Side-chain chemistry of a minibinder against porphobilinogen deaminase

A site that mixes charged side chains, exposed backbone and hydrophobic patches poses a chemical problem: a binder has to cover the greasy surfaces without leaving nearby polar groups stripped of water and short of partners. Here the site belonged to porphobilinogen deaminase from Clostridia, and the binder was a 75-residue minibinder. All structures and effects on binding were computed rather than measured.

Target sequence: MKRRLRAGTRGSKLARRQTAWVIARIREKYPELEIEEVIISTKGDRDRSPFSQLVRGGDIGLFTKELEKALLKGEIDLAVHSLKDLPVVLPQGLILGAVPERAVPFDAVVTREGVRLADLPPGSRLGTSSLRRSAQIRYHYPDLSFVDLRGNLDTRIRKLQRGEVDAVILAAAGLMRLGYKENDYALLPPDLCLPAPGQGALAVEIRSDDHLLRDICCDVLDDYRSRQAVTAERALLQELGGGCRLPLGAYACIEGDDLLLRGAVASPDGSRLLQGQAAGAAGRPLEVGRSLAKILIEKGAKEILAGE

Starting design: MNESVTITEYTEDFIDYIQVDFWDGEREIISVIFRPDGTVVDVSLNPKLLPASDPLVQEYVEFVERRFGVTVTLD

Backbone model:
């Protein structure tokens, strides 16, 4: 078997490390496979200005949609994503070939002093652009000041270090994958801030008709318990509308054959927090997600999501 | 100065962003963040490193505008 696999990647340090991890797992079991990382540029190779020569790291990695187009055209064979960034409905002809074992799904707080969220002085500036994070935390800590903070994970940490904010909220899985240690951050309990649907999981996206790579994904990468848990979380997201500004937290866990899904919808001002849970068979995660959506809708979730 | 540029992407709430950073070694001089449609959502200049009037800052802005078809406003 002498097939060459092409793995598409985004340009960020996190995305490159996630893709490299997947490739290493495949190579460990299939050392005869040739696997190449491919960076697909949209416009960068046409600019010959002196400033373009200062660009480090080669061509830029691309967005989810550009990677999906490259998959469909056969320019790459697999794409690795943070699952929370991948829309619930994939393009026709693409499937989620694997969900590897999920990393820690929770959020974390990073401060310059290494303190917990509860230990921040009143009026401390908490940096986040995420309604899911700010709405849930504001409900519990109305005395914190929230600052819109933009940039990739490394950029947000740099903005913290140079004093633009006093704390940042980041996904713990992203911190771990970039090499941060447990003493560099404090996990947020799920009772304070439920994570984004699929947070902590990677997604390996492939063409649906690529049977060899489906078999490799199943053999080496896919983790059943992780897949079922995130499937329930993403079903909840889809049933509640799936909008890009949805302040929704979701977390599923599996004990034996039982799946428990927790969900929360918070108003952006932090004055309301709707919570619920649903349980069912791990083999039927879509039903659990839909059941919890029904519960949250009965509690008024549609009004929170539409009333702004 | 040990000049470099990085171009990266990130996603938040299912929205993709392009981030272009200009560096002096490990110190970020300026960043521009925009959506693929060309909408600039953040421009962050560190005036302690270079002022907005500095020719290198202006040349960086022109590079970003030409390469990505965006309009960058400095404050």
């Amino acid at each position: 078997m002498k097939r060459r696999l092409r793995a598409g990647t985004r340009g960020s340090k996190l995305a490159r490390r996630q893709t490299a991890w997947v490739i290493a797992r495949i190579r460990e079991k299939y050392p005869e496979l040739e696997i190449e990382e491919v960076i697909i540029s949209t416009k960068g190779d046409r600019d010959r200005s002196p400033f373009s020569q200062l660009v480090r790291g080669g061509d830029i990695g691309l967005f989810t949609k550009e990677l999906e187009k490259a998959l469909l055209k056969g320019e790459i064979d697999l794409a690795v994503h943070s699952l929370k960034d991948l829309p619930v409905v994939l393009p026709q002809g693409l499937i989620l070939g694997a969900v590897p074992e999920r990393a820690v799904p929770f959020d974390a707080v990073v401060t310059r002093e290494g303190v917990r969220l509860a230990d921040l002085p009143p009026g401390s500036r908490l940096g986040t652009s995420s309604l899911r994070r700010s709405a849930q935390i504001r409900y519990h800590y109305p005395d914190l000041s929230f600052v819109d903070l933009r940039g990739n994970l490394d950029t947000r940490i740099r903005k913290l270090q140079r004093g633009e904010v006093d704390a940042v909220i980041l996904a713990a899985a992203g911190l771990m994958r970039l090499g941060y240690k447990e003493n560099d951050y404090a996990l947020l309990p799920p009772d304070l801030c439920l994570p984004a649907p699929g947070q902590g999981a990677l997604a390996v996206e492939i063409r649906s008709d690529d049977h060899l790579l489906r078999d490799i994904c199943c053999d080496v990468l896919d983790d059943y318990r992780s897949r079922q848990a995130v499937t329930a979380e993403r079903a909840l997201l889809q049933e509640l509308g799936g909008g890009c500004r949805l302040p929704l937290g979701a977390y599923a866990c599996i004990e034996g054959d039982d799946l428990l899904l927790r969900g929360a919808v918070a108003s952006p001002d932090g004055s309301r927090l709707l919570q619920g849970q649903a349980a069912g068979a791990a083999g039927r995660p879509l039903e659990v997600g839909r059941s919890l959506a029904k519960i949250l809708i009965e509690k008024g979730a549609k009004e929170i999501l539409a009333g702004e | 100065m040990n000049e470099s540029v990085t171009i990266t992407e990130y996603t938040e709430d299912f929205i993709d962003y392009i981030q272009v950073d200009f560096w002096d070694g490990e110190r970020e001089i300026i960043s521009v963040i925009f959506r693929p449609d060309g909408t600039v959502v953040d421009v962050s200049l560190n005036p302690k490193l270079l002022p907005a009037s500095d020719p290198l800052v202006q040349e960086y802005v022109e590079f970003v505008e030409r390469r990505f078809g965006v309009t960058v406003t400095l404050d």

In the starting model, the binder's first strand formed backbone hydrogen bonds through V5 with target L54 and R56. Binder I18 and P36 lay against target F63, while binder F22, Y60 and the binder's own F63 gathered around target F51. Salt bridges joined binder E28 to target R158 and R162, and binder D42 to target K159. Each step mutated the working design, the best one so far, and was compared with it. Mutations were carried forward only when the prediction improved.

The first step, S4W/D13F, was predicted to impair binding. On the first strand, tryptophan still lay against target R56 but lacked the serine's hydrogen bond to it, and binder E3 lost contact with target L54. The new loop phenylalanine pressed on target S129 and S130, which the aspartate had only grazed. The lost bond or a hydrophobic ring against polar groups could have been responsible.

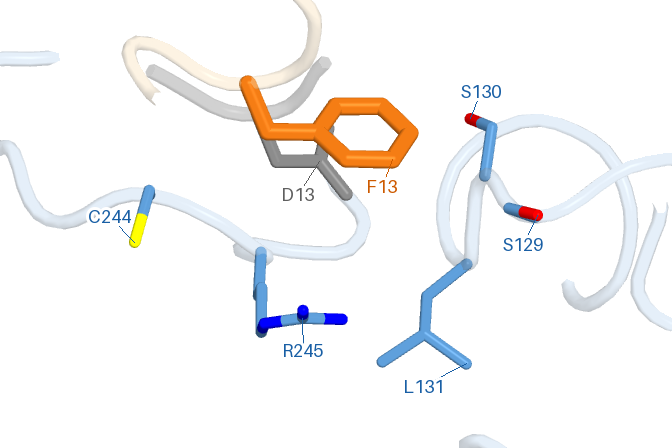
D13F near target S129, S130 and L131, with the old side chain in gray, the new one in orange and target residues in blue. These views use one predicted model apiece and draw its polar contacts as dashes; the text goes by what most predictions agree on, which may be fewer bonds.

T8E/F14G left predicted binding about the same. Glycine gave up most of the contact that loop residue F14 had made with target D85, L86, P87, L237 and C244. Meanwhile, the glutamate on the first strand added hydrogen bonds to target N152 and the backbone of K13, so a gain may have offset a loss.

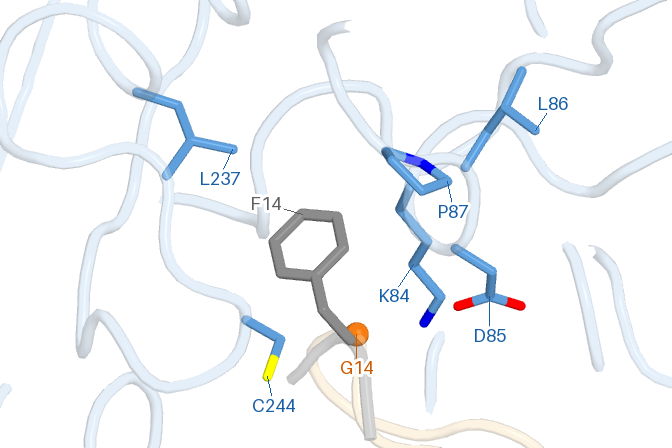
F14G beside target D85, L86, P87, L237 and C244.

For Y10F/Y60F, the predicted effect was neutral. Both mutations removed a hydroxyl and kept a ring. Binder position 10, on the first strand, lost its hydrogen bond to the backbone of target G151 but stayed against G151 and N152, and helix position 60 still met target F51. The rings seemed to matter more than their hydroxyls.

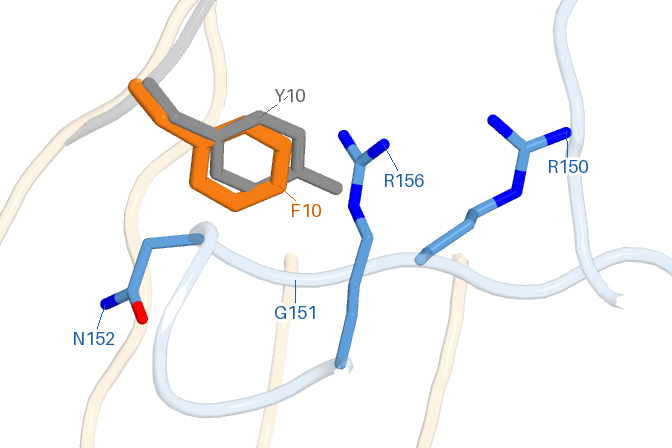
Y10F with target R150, G151, N152 and R156.

F14D made the design less likely to bind, by the model. Where the phenylalanine had rested among target L86, P87, L237 and C244, aspartate found no lasting contact. A short, charged side chain probably suited this largely nonpolar patch poorly, especially with target D85 nearby.

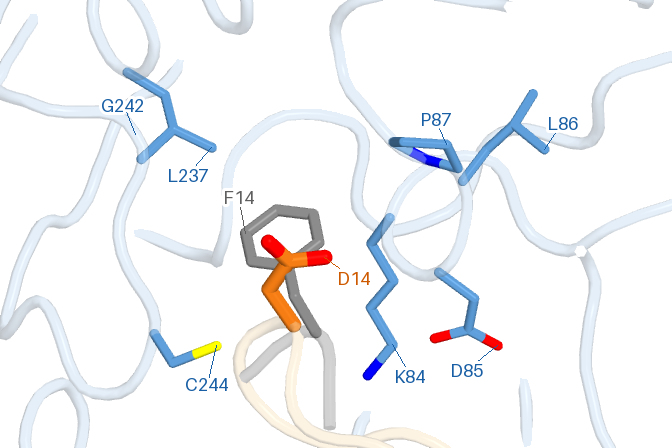
F14D near target K84, D85, L86, P87 and L237.

E9T was predicted to strengthen binding and entered the working design. The first-strand glutamate had formed a salt bridge with target R10 and touched target F63, whereas threonine kept only the contact with the ring. The contacts alone did not explain the gain. Threonine's branched side chain favors strands and costs less to remove from water, which may have outweighed the salt bridge.

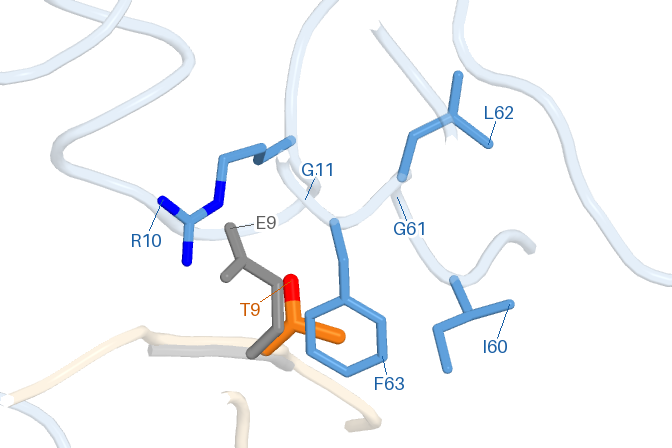
E9T beside target R10, G61 and F63.

The predicted effect of F14D/S44D was negative. Aspartate again gave up the loop's hydrophobic contacts. On the fourth strand, binder S44 had hydrogen-bonded to target R162 and E164. Its replacement formed a salt bridge with R162 but sat near the like charge of E164, and binder E28 lost its own bridge to R162. Since F14D had been unfavorable alone, the contribution of S44D remained unclear.

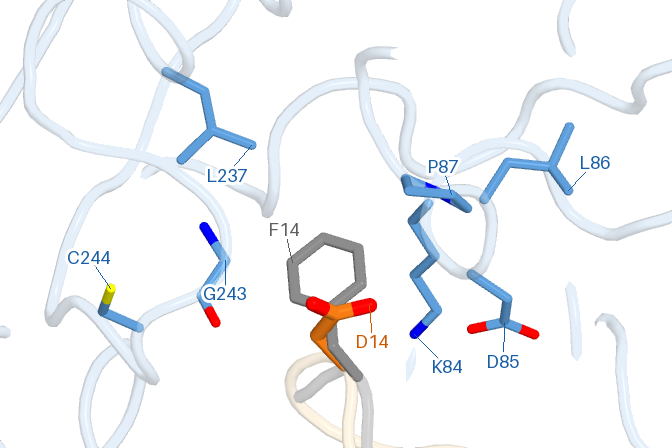
F14D with target D85, L237, G243 and C244.

With E3L, the design was about as likely to bind as before, by the model. Both side chains leaned on target L54 from the start of the first strand, so a more hydrophobic partner for that leucine appeared to offer little.

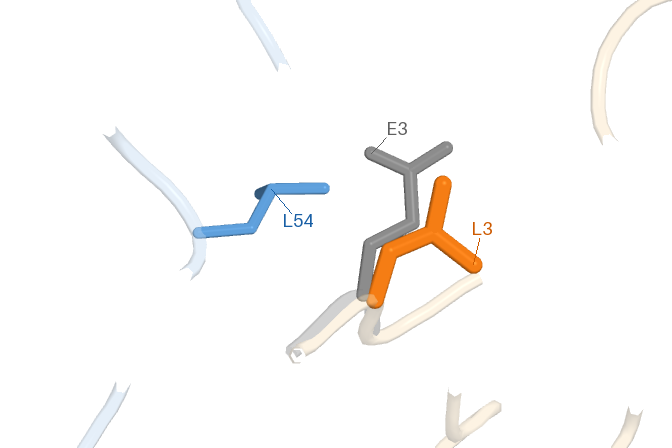
E3L next to target L54.

D13N/S44A was predicted to weaken binding. In the loop, asparagine exchanged the aspartate's contact with target R245 for a hydrogen bond to the backbone of target S129. Alanine could not make the serine's hydrogen bonds to target R162 and E164, and only brushed K159. Losing those bonds, or a negative charge near an arginine, may have cost more than the new bond returned.

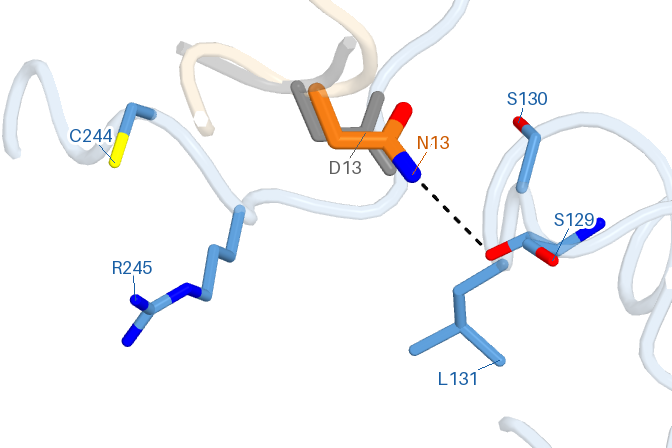
D13N near target S129, S130 and R245.

T8D/Y60F had a positive predicted effect, and both mutations were kept. Binder T8 had by now only skimmed the target, while aspartate settled against target S12 and hydrogen-bonded to N152, as glutamate had earlier. Binder position 60 stayed on target F51. The new bond was a plausible source of the gain, although neither mutation was tested alone.

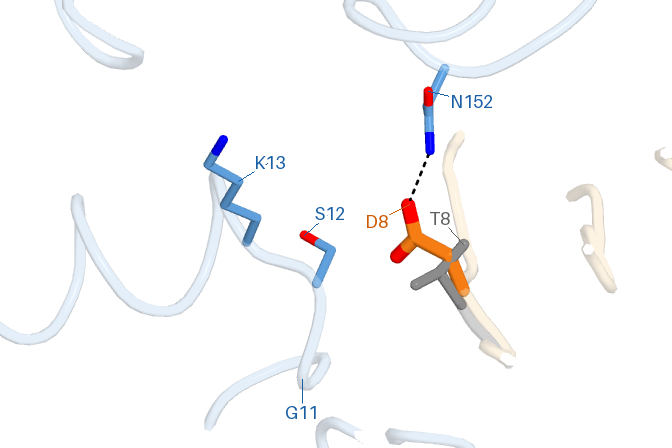
T8D with target G11, S12, K13 and N152.

S31T/L45G was predicted to improve binding and joined the working design. Binder position 31, on the third strand, had no persistent target contact before or after. On the fourth strand, glycine just reached target R162 where leucine had made no stable contact, and binder S44 lost its hydrogen bond to that arginine. These contacts did not account for the improvement, which might have come from an adjustment within the binder's sheet.

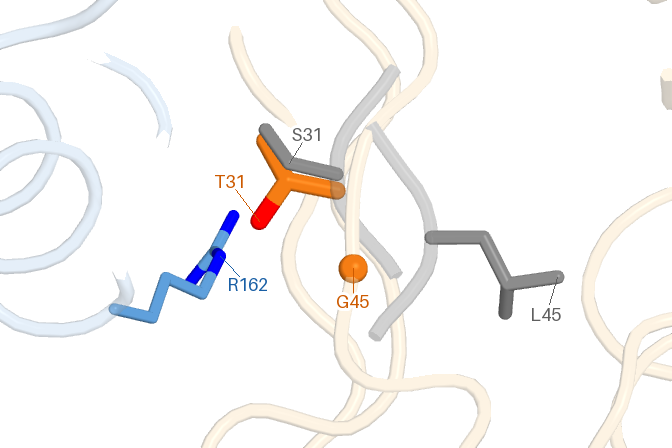
L45G and S31T, shown with target R162.

By the model, F22K left the design less likely to bind. Lysine on the second strand still touched target F51, so the difference probably lay in the quality of the contact. A flexible, charged chain is a poor substitute for a flat ring in an aromatic cluster.

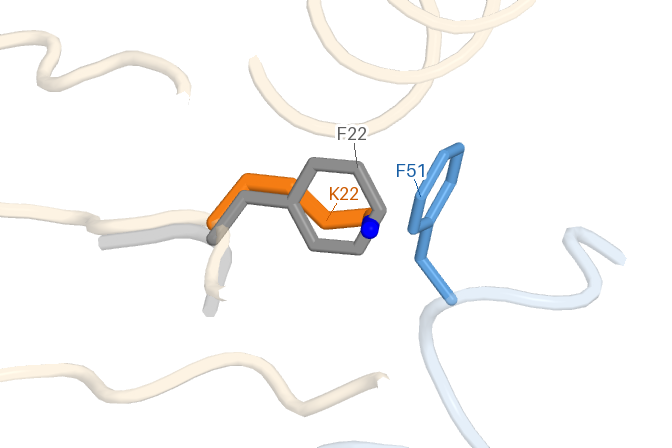
F22K beside target F51.

Y10F/F63W produced no clear change in predicted binding. On the binder's helix, tryptophan kept the contacts with target F51 and S52, reached S49 and V55, and hydrogen-bonded to D47 and S52. Against that, binder R66 lost its salt bridge to target D47, and binder position 10 again lost its bond to target G151. Gains and losses may have balanced.

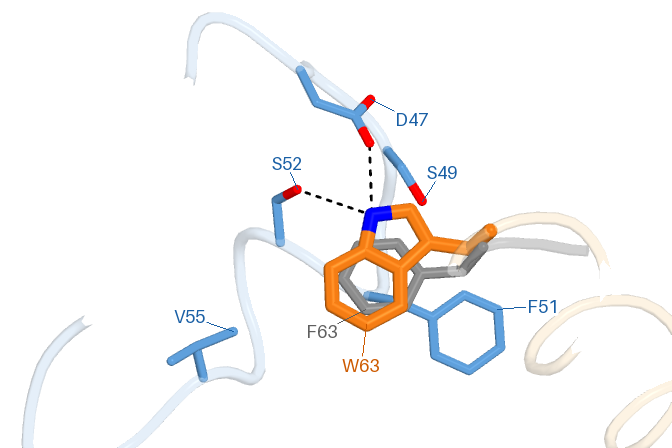
Binder F63W among target D47, S49, F51, S52 and V55.

The predicted effect of L49D/F63W was also neutral. Binder loop position 49 had no regular contact with the target in either form, while the tryptophan added a contact with target V55 and a hydrogen bond to S52. In both pairings, the larger ring touched more of the target without an evident benefit.

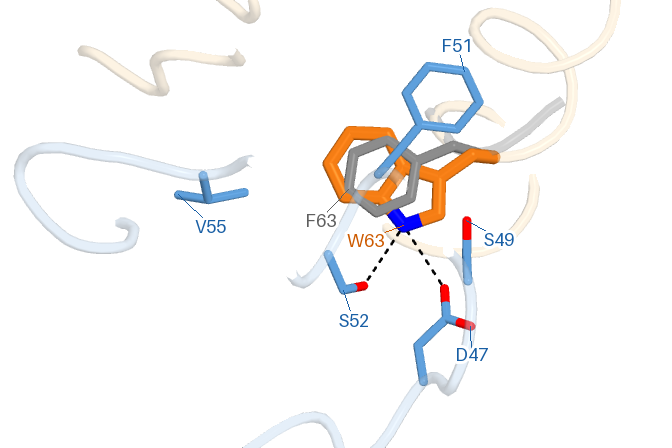
Binder F63W near target F51, S52 and V55.

F14W/D42L was predicted to impair binding severely. Tryptophan spread across more of the target than phenylalanine had and hydrogen-bonded to the backbone of target K84 and L86. On the fourth strand, however, leucine lost the aspartate's salt bridge to target K159 and its contact with R150, and binder Y17 and V41 also let go of R150. Disruption of this polar network was a likely cause, though crowding by the tryptophan could not be excluded.

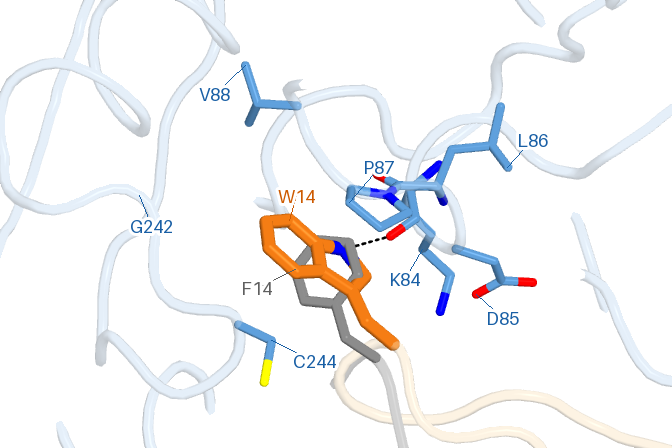
F14W with target K84, D85, L86, P87, V88 and C244.

W23F made little difference to predicted binding. Either ring on the second strand lay against target R158, suggesting that the smaller aromatic face was enough for this arginine.

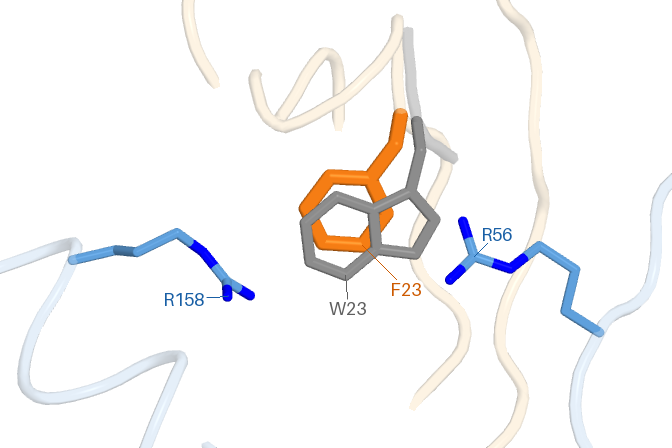
W23F near target R56 and R158.

For E28R/L56A, the predicted effect was strongly negative. The third-strand glutamate had formed salt bridges with target R158 and R162. Arginine gained a hydrogen bond to target T155 but lost those bridges and put a positive charge beside R158. Binder helix position 56 only grazed target F51 either way, so the charge reversal was the likelier cause, though it was not isolated.

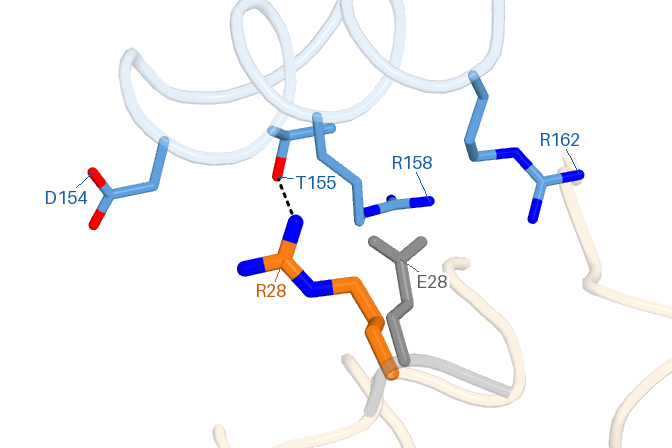
E28R with target D154, T155, R158 and R162.

The best design overall carried T8D/E9T/S31T/L45G/Y60F. By the model it was far more likely to bind than the starting design, and its interface was predicted with confidence.

Final design: MNESVTIDTYTEDFIDYIQVDFWDGEREIITVIFRPDGTVVDVSGNPKLLPASDPLVQEFVEFVERRFGVTVTLD

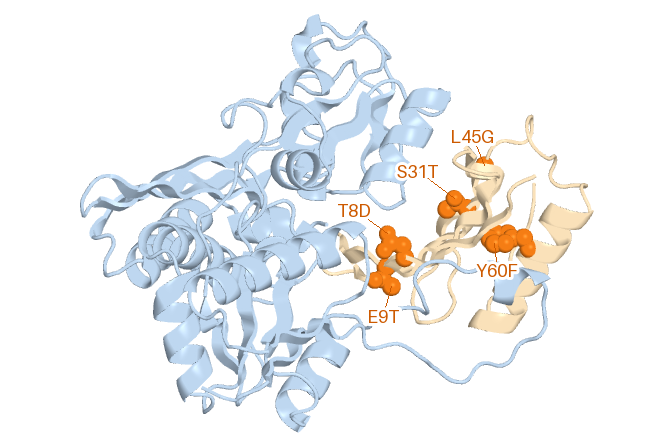
The whole final complex, with the target in pale blue, the binder in pale orange and side chains that differ from the start as orange spheres.

Taken together, the predictions favored a binder whose first strand paired with the backbone of target L54 and R56, with threonine rather than glutamate at position 9 against target F63. Aspartate at binder position 8, bonded to target N152, was favored in combination with F60, and T31 and G45 were likewise supported only as a pair. Aromatic rings suited the hydrophobic patches, with binder F14 near target C244 and binder F22, F60 and F63 around target F51. The basic patch appeared to call for acids, with binder E28 facing target R158 and R162 and binder D42 facing target R150 and K159.

The predictions argued against aspartate at binder position 14 and lysine at 22 and, on the evidence of paired mutations, against reversing the charge at 28 or removing it at 42. Leucine at binder position 3, phenylalanine at 10 or 23 and tryptophan at 63 appeared tolerable, but brought no predicted gain.